# A nanobody against a Bacillales DNA-binding protein

The surface covered by this nanobody (VHH) was a patchwork of helix, strand and loop on a DNA-binding protein from Bacillales, mixing aromatic side chains with charged ones. All structures and binding effects here were computed, and none was measured.

Target sequence: MEYEVVYMKADYEPWWMFEDWEKMVQVRKHFETAEEAKGYLGELKNEFSAKYNYAEERNDCFFAYWSDCERMFCEGCDEDLQIFHGIISLVNGKPASITLINNSNI

Starting nanobody: QVKLEESGGGLVQAGGSLRLSCAASGRTSSLDIMGWFRQTPGKERELVAAIDWSDGDTHYADSVKGRFTISRDNAKSTVYLQMNSLKPEDTAVYYCAAREDYDTFSYWGPGTQVTVSS

In silico complex, binder last:
Amino acid sequence: MEYEVVYMKADYEPWWMFEDWEKMVQVRKHFETAEEAKGYLGELKNEFSAKYNYAEERNDCFFAYWSDCERMFCEGCDEDLQIFHGIISLVNGKPASITLINNSNI
Amino acid sequence: QVKLEESGGGLVQAGGSLRLSCAASGRTSSLDIMGWFRQTPGKERELVAAIDWSDGDTHYADSVKGRFTISRDNAKSTVYLQMNSLKPEDTAVYYCAAREDYDTFSYWGPGTQVTVSS
């Protein structure tokens, strides 16, 4: 089993995973065990919850954090875009929960 | 094993409107997102709009926000793109695309030409 936790910074939430999402990755960590990956995921979630005003989660493997005042200028559209700090947990290269299913596997 | 067919493209005057349709057939139950992409010659394909197949949540490229609306009819496995206030810059081949299981967009229609004249 290959466990990963990814931090990405993009103008869309992590659950969209549009074709350019890997270019938006800031940190990608690989773990041999679900327990190690869960520990790192928990640390990131605690840090981001303290730092950003809003959060949303989907499928227990996508976590988005943002604040209204953090935006980036889009030269092509002449507008400021909302920045999302996204966390994805991956199992064997696919988004998957590492907190619910893996905790029951002993 | 998903087939996508676009319709509704054509020639329209600037400021006009056009509605694209994309019918999906085959094993559509595993789709998570459908969307519209566009491509002009010499440029990379760009996302226009996407819709989450299960809950209807939407995402738009900033260049089309407020002008284009994506919608769905799950009973017909069909996605629509209503394009209003069209500009010459919207001229492109528009592709319907579908994704399963948080993978890449792997199902593509043949494309439909939209031409906006000034």

Residues were numbered sequentially along each chain, not by an antibody scheme. A script chose the mutations, all in the binder, and built each variant on the best design so far, called the incumbent.

## CDR3, CDR2 and target Trp16

The first variant changed CDR3 with R99K, Y102R and D103E. The starting design had no reliable pose, so the old residues had no assignable contacts. The predicted effect was strongly positive, and this variant became the incumbent. Binder Lys99 hydrogen-bonded to the backbone of target Trp15 and lay against Trp16. Binder Arg102 rested on target Asn59, Cys61 and Phe62, while binder Glu103 grazed target Met17 and Lys94. The long side chains may have helped the loop reach several anchor points, though the gain could not be assigned to any one mutation.

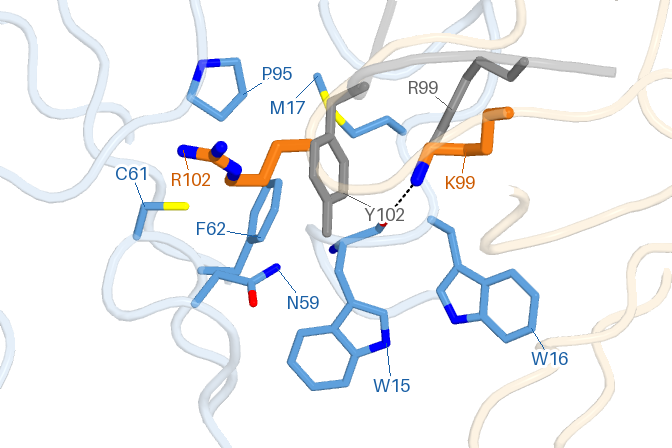
Y102R and R99K near target Trp15, Trp16, Asn59, Cys61 and Phe62, with old side chains gray, new ones orange and target residues blue. Here and below, any dashes link polar atoms that lie close in one sampled model; the description keeps to bonds found in a majority of the models.

I51E replaced a CDR2 isoleucine that only brushed target Trp16. Predicted affinity was essentially unchanged, and the incumbent stayed. The glutamate made the same marginal contact, which suggested that this side chain contributed little to the interface.

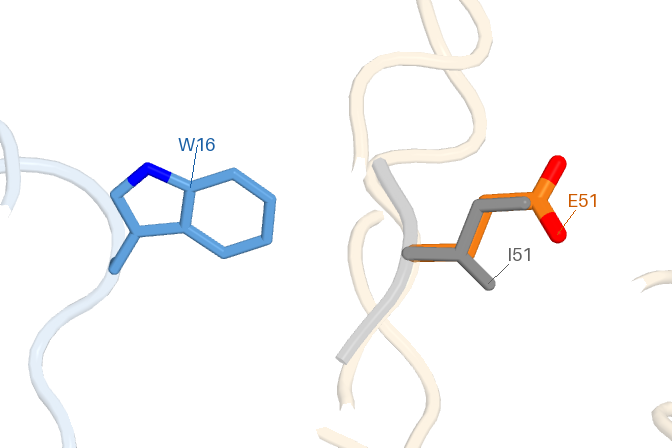
I51E beside target Trp16.

D101L removed a CDR3 aspartate that hydrogen-bonded to target Asn59. Computed binding stayed about level, so the mutation was not kept. The leucine lay against target Trp15 and Asn59, but binder Arg102 lost its packing on target Asn59 and Phe62. Gains and losses may have cancelled.

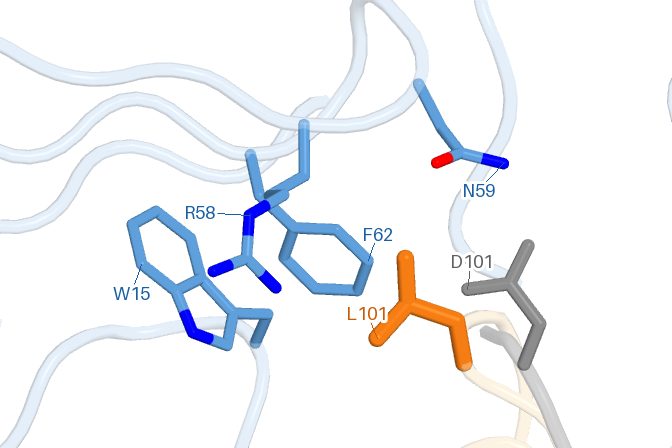
D101L with target Trp15, Arg58, Asn59 and Phe62.

W53L and T58M came together in CDR2, where Trp53 had no consistent target contact and Thr58 skimmed target Trp16. The modelled interface improved, and both mutations were carried forward. Binder Leu53 still had no regular partner, and binder Met58 touched the tryptophan just as lightly. The contacts did not explain the gain.

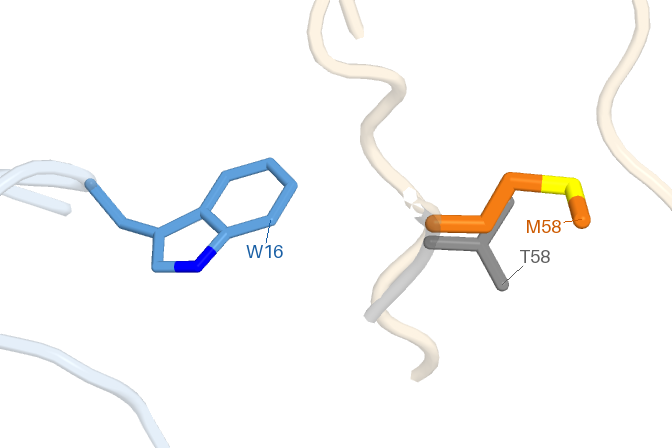
T58M next to target Trp16.

## The aromatic patch and its rim

The next variant combined D57S in CDR2 with E103T and F105L in CDR3. Binder Asp57 had lain against target Trp16, near the like charge of Glu13. In the incumbent, binder Glu103 formed a salt bridge with target Lys94, and binder Phe105 rested on target Met17 and Phe18. Computed binding went down sharply, and the variant was discarded. No dependable pose remained. Losing an ion pair and an aromatic ring together probably outweighed any relief of repulsion at binder position 57.

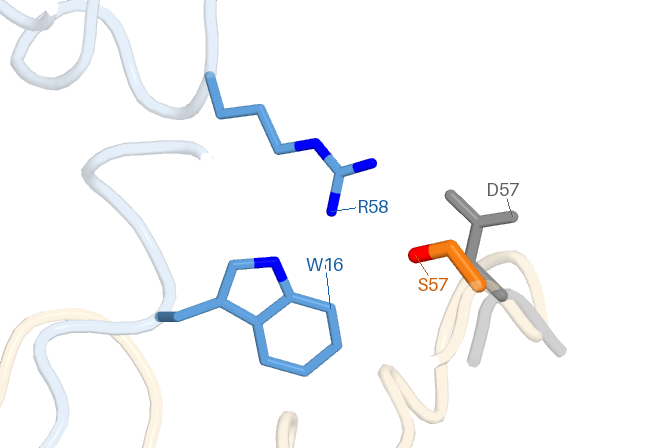
D57S with target Trp16 and Arg58.

A50P, D57I and R102I touched both loops. Binder Ala50 had sat against target Trp16 and Phe18, binder Asp57 against target Trp16, and binder Arg102 across target Asn59, Cys61, Phe62 and Pro95. The variant was far inferior by the score and was dropped. The nanobody adopted a different pose, in which its Pro50 still met both aromatic residues but neither new isoleucine held a lasting contact. A short, branched side chain probably could not match arginine's reach, and proline may also have strained the start of CDR2.

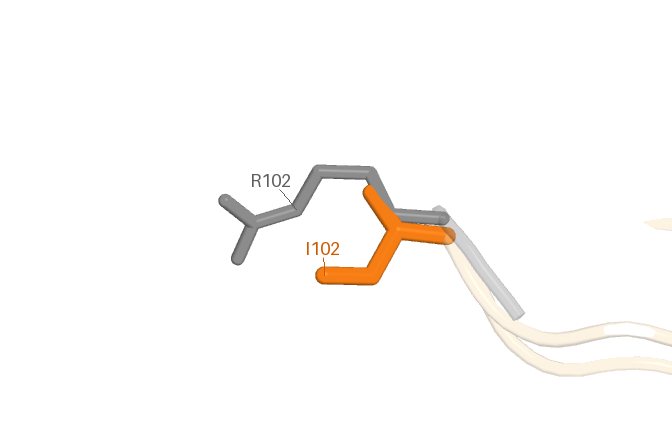
R102I, with the old binder laid onto the new pose and no target residue close enough to be drawn.

A50L and I51L altered adjacent CDR2 residues, the alanine nestled against target Trp16 and Phe18 and the isoleucine at the fringe of Trp16. Predicted affinity was much lower, leaving the incumbent in place. The complex could no longer be modelled with confidence. Because binder position 51 had tolerated glutamate, crowding by the larger residue at 50 was the likelier cause.

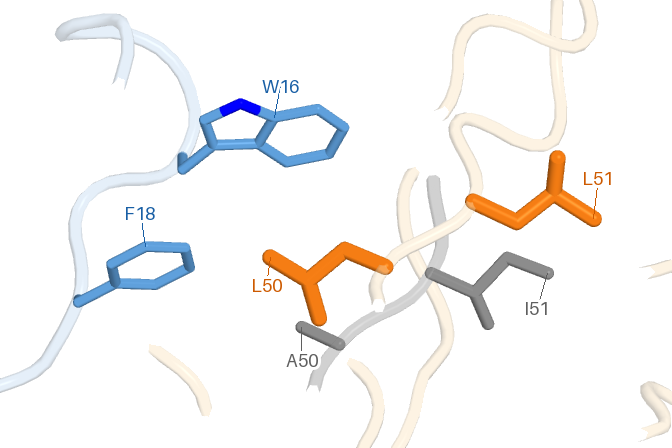
A50L and I51L near target Trp16 and Phe18.

D101E and R102F changed the CDR3 aspartate bonded to target Asn59 and the arginine spanning target Asn59, Cys61, Phe62 and Pro95. The predicted effect was negative, and neither was retained. Binder Glu101 kept the hydrogen bond, and binder Phe102 covered the same residues except target Pro95. Binder Lys99, however, lost its bond to the backbone of target Trp15. The pair may have shifted the loop enough to loosen that anchor.

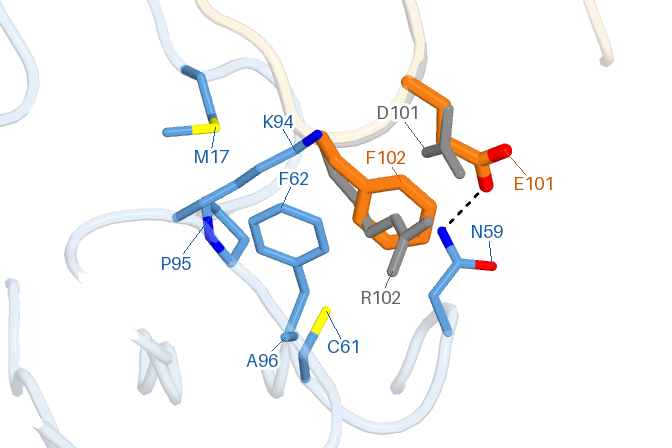
R102F and D101E with target Asn59, Cys61, Phe62 and Pro95.

Further along CDR3, T104V and F105L replaced a threonine that grazed target Met17 and Trp21 and the phenylalanine lying on target Met17 and Phe18. The modelled interface deteriorated severely, and the variant was set aside. It had no reliable pose. This was the second such result involving F105L, hinting that leucine could not replace the broad aromatic face, although other mutations accompanied it both times.

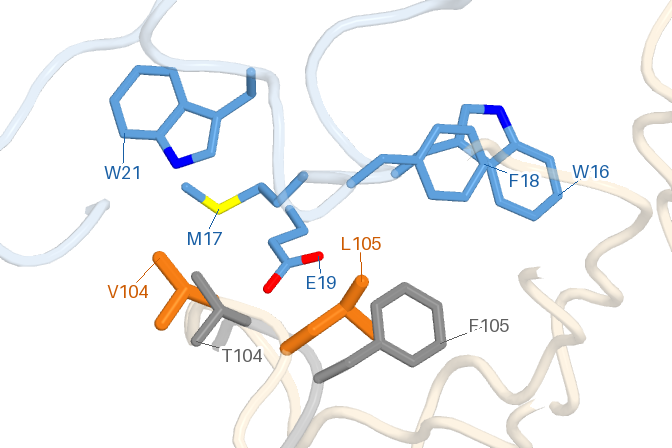
F105L and T104V by target Trp16, Met17, Phe18, Glu19 and Trp21.

D55Y, D57N and H59D reworked CDR2. Binder Asp55 had paired with target Arg58, and binder Asp57 had lain on target Trp16 near Glu13. Binder His59 had contacted target Asp11, Tyr12, Trp16 and Phe18. Computed binding fell steeply, so the incumbent stood. The model gave no trustworthy placement. The mutations removed a salt bridge and put a carboxylate where a ring had fitted among aromatic residues and an aspartate, and either change could have been costly.

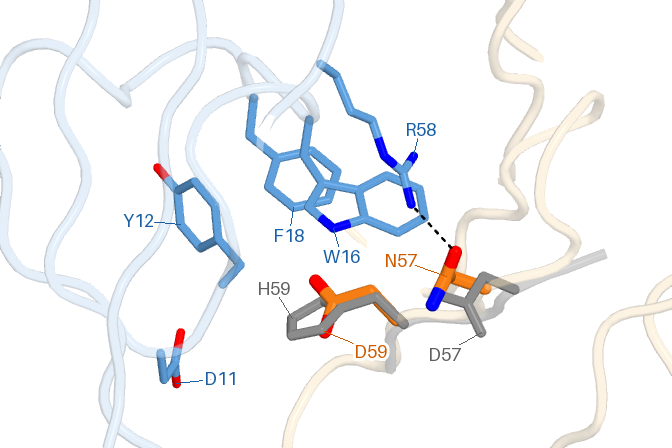
H59D and D57N with target Asp11, Tyr12, Trp16, Phe18 and Arg58.

## The loops around target Arg58 and Asn59

I33Y in CDR1 was joined by D101N and R102Y in CDR3. Binder Ile33 had pressed on target Trp16, binder Asp101 had bonded to target Asn59, and binder Arg102 had covered target Asn59, Cys61, Phe62 and Pro95. Predicted affinity was lower, and the mutations were not adopted. Binder Tyr33 stayed on the tryptophan, and binder Tyr102 kept all the arginine's partners while adding a hydrogen bond to target Asn59. Binder Asn101 had no persistent contact. Elsewhere, binder Thr104 took over from Phe105 against target Met17, and binder Asp52 lost its packing on target Trp16. The bulkier Tyr33 may have disturbed the fit around that tryptophan.

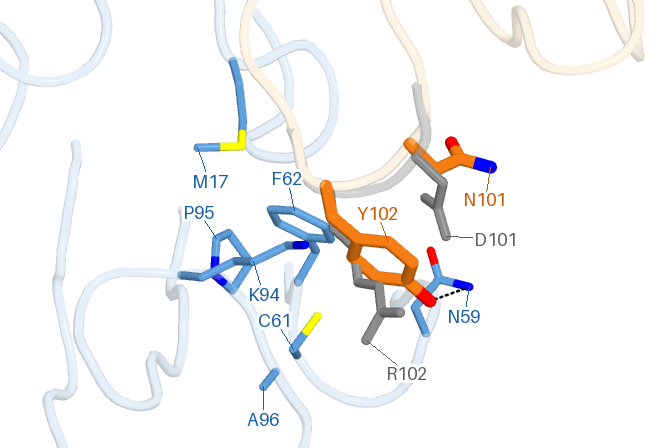
R102Y and D101N near target Asn59, Cys61, Phe62 and Pro95.

D101P, made alone, exchanged the CDR3 aspartate bonded to target Asn59 for proline. This variant was superior by the score and became the incumbent. The proline only just reached target Asn59, and binder Phe105 no longer packed against target Met17, so contacts did not account for the gain. As the leucine variant had suggested, the hydrogen bond seemed dispensable. Proline restricts the backbone and may have held CDR3 in a suitable shape.

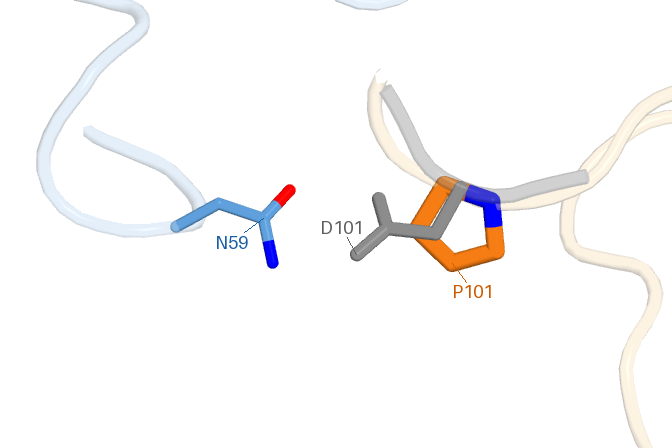
D101P beside target Asn59.

D52W and F105E replaced a CDR2 aspartate that lay on target Trp16 and paired with Arg58, and the CDR3 phenylalanine resting on target Phe18. The predicted effect was strongly negative, and both were rejected. No credible pose was found. A large ring had taken the place of an ion-pair partner while a charge had been placed by a hydrophobic surface, and both were plausible causes.

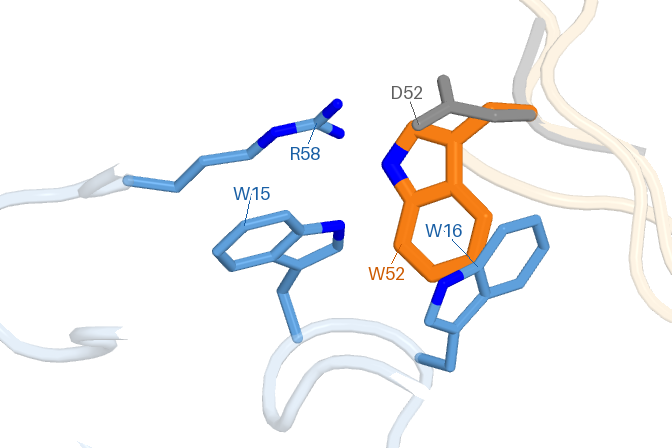
D52W near target Trp15, Trp16 and Arg58, with the variant laid onto the earlier design's pose.

I51V shortened the CDR2 isoleucine at the edge of target Trp16. Computed binding hardly moved, and the incumbent was retained. Valine made the same faint contact, consistent with the tolerance seen for glutamate.

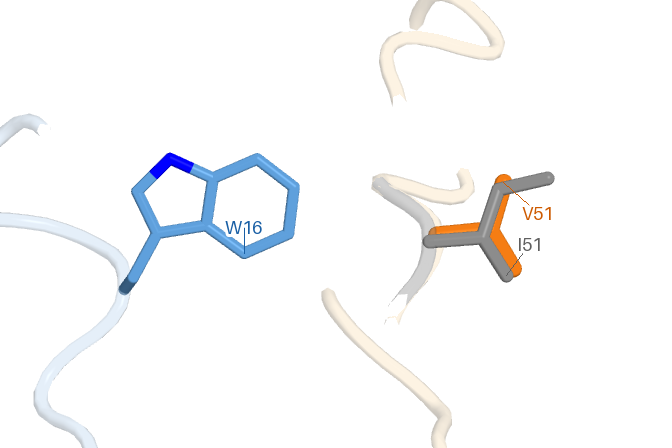
I51V next to target Trp16.

## The charged edges and target Phe62

E103R reversed the charge of the CDR3 glutamate paired with target Lys94. The modelled interface deteriorated greatly, and the mutation was not kept. The arginine merely brushed target Met17. In the binder framework, Phe37 and Arg45 lost their contacts with target Glu19, and in CDR2 His59 came off target Tyr12. Replacing attraction to the lysine with a like charge probably unsettled the whole binder. As a single mutation, this was direct evidence for the importance of the position.

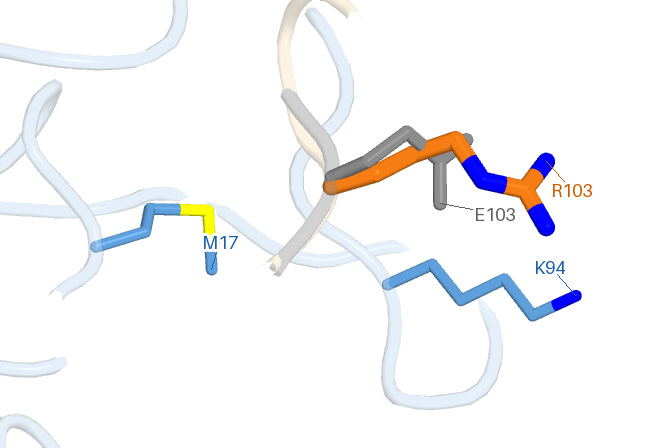
E103R with target Met17 and Lys94.

A50F, S54D and D55E all lay in CDR2. Binder Ala50 had fitted against target Trp16 and Phe18, while binder Ser54 grazed target Arg58 and binder Asp55 formed a salt bridge with it. Predicted affinity was far lower, and the incumbent remained. Binder Phe50 still met both rings, but binder Asp54 had no stable contact. Binder Glu55 only packed against target Arg58, whose salt bridge passed to binder Asp57. The framework shifted too: binder Phe37 and Glu44 lost target Glu19 and Lys23, respectively, and binder Asp62 approached target Leu81 and the like-charged Glu79. Extra bulk at binder position 50 may have tilted the nanobody.

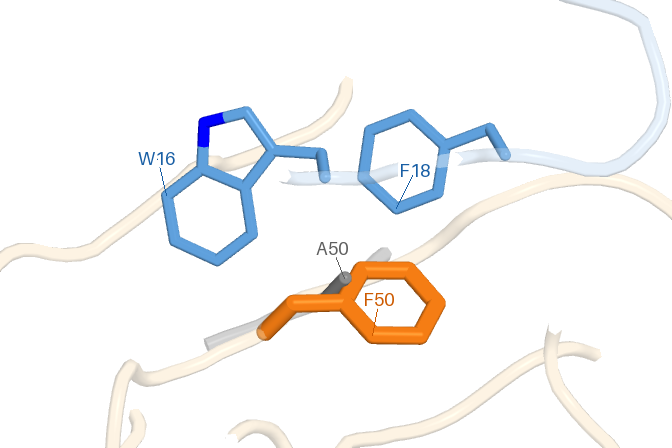
A50F against target Trp16 and Phe18.

D52T in CDR2 came with K99R and R102N in CDR3. Binder Asp52 had contacted target Trp16 and Arg58, binder Lys99 target Trp15 and Trp16, and binder Arg102 the patch from target Asn59 to Pro95. Computed binding went down heavily, and the variant was discarded. Binder Thr52 barely reached its partners, although binder Arg99 bonded to the backbone of both tryptophans. Binder Asn102 bonded to target Asn59 and touched Pro95 but left Cys61 and Phe62. Binder Asp57 took up pairing with target Arg58 as Asp52 and Asp55 lost it, and the framework contacts shifted again. The new hydrogen bonds apparently could not repay the lost packing and ion pairs.

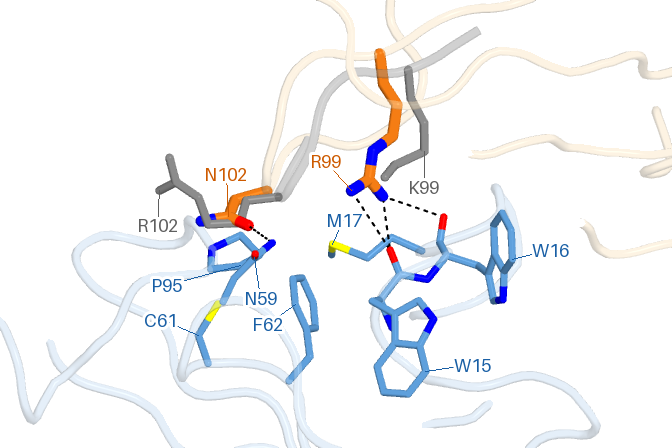
R102N and K99R with target Trp15, Trp16, Asn59, Cys61, Phe62 and Pro95.

R102S alone trimmed the CDR3 arginine lying across target Asn59, Cys61, Phe62 and Pro95. The variant was inferior by the score and was not adopted. Serine hydrogen-bonded to target Asn59 but gave up all of the arginine's packing. Binder Lys99 and Phe105 gained contact with target Met17, and binder Asp62 with target Leu81, while binder Lys65 left target Cys77 and Leu81. One hydrogen bond seemed a poor substitute for coverage. Since the aromatic replacements had also come in inferior variants, albeit with other mutations, size alone may not have been enough.

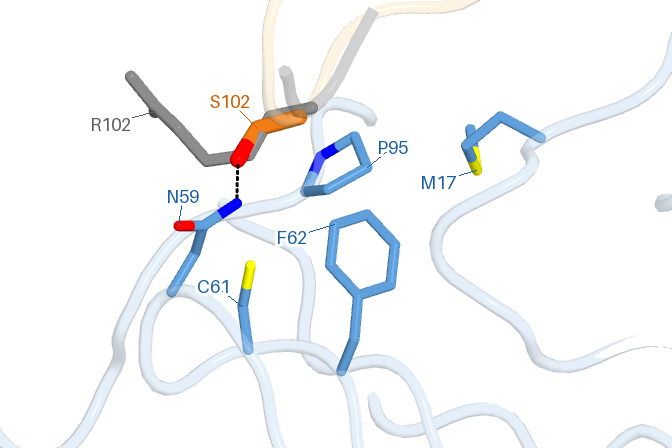
R102S near target Asn59, Cys61, Phe62 and Pro95.

## The whole interface

The best design overall was the D101P variant, which also carried W53L, T58M, R99K, Y102R and D103E. Its predicted affinity was far higher than that of the start, and its interface was modelled with confidence.

Final sequence: QVKLEESGGGLVQAGGSLRLSCAASGRTSSLDIMGWFRQTPGKERELVAAIDLSDGDMHYADSVKGRFTISRDNAKSTVYLQMNSLKPEDTAVYYCAAKEPRETFSYWGPGTQVTVSS

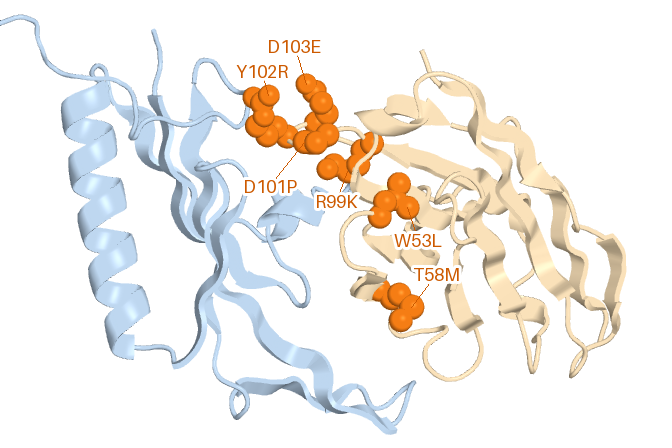
The final complex, with the target pale blue, the binder pale orange and the side chains that differ from the start as orange spheres.

## What the target wanted from a binder

The predictions favored close cover of target Trp16 and Phe18, supplied by binder Ile33, Leu47, Ala50, Asp52, His59, Lys99 and Phe105. They pointed toward a small side chain at binder position 50 and rings at 59 and 105, though these positions were only changed in combination.

In CDR3, the models preferred a lysine at 99 reaching the target Trp15 backbone, proline at 101, a long arginine at 102 over target Phe62 and its neighbors, and glutamate at 103 facing target Lys94. Single mutations supported the last three. Around the rim, the favored design matched charges, with binder Asp52 and Asp55 at target Arg58, and framework Glu44 and Arg45 at target Lys23 and Glu19. Binder position 51 was permissive.

The predictions argued most directly against a positive charge at binder position 103 and a very short side chain at 102. More tentatively, they disfavored bulk at 50, loss of the ring at 105, and removal of the acids facing target Arg58.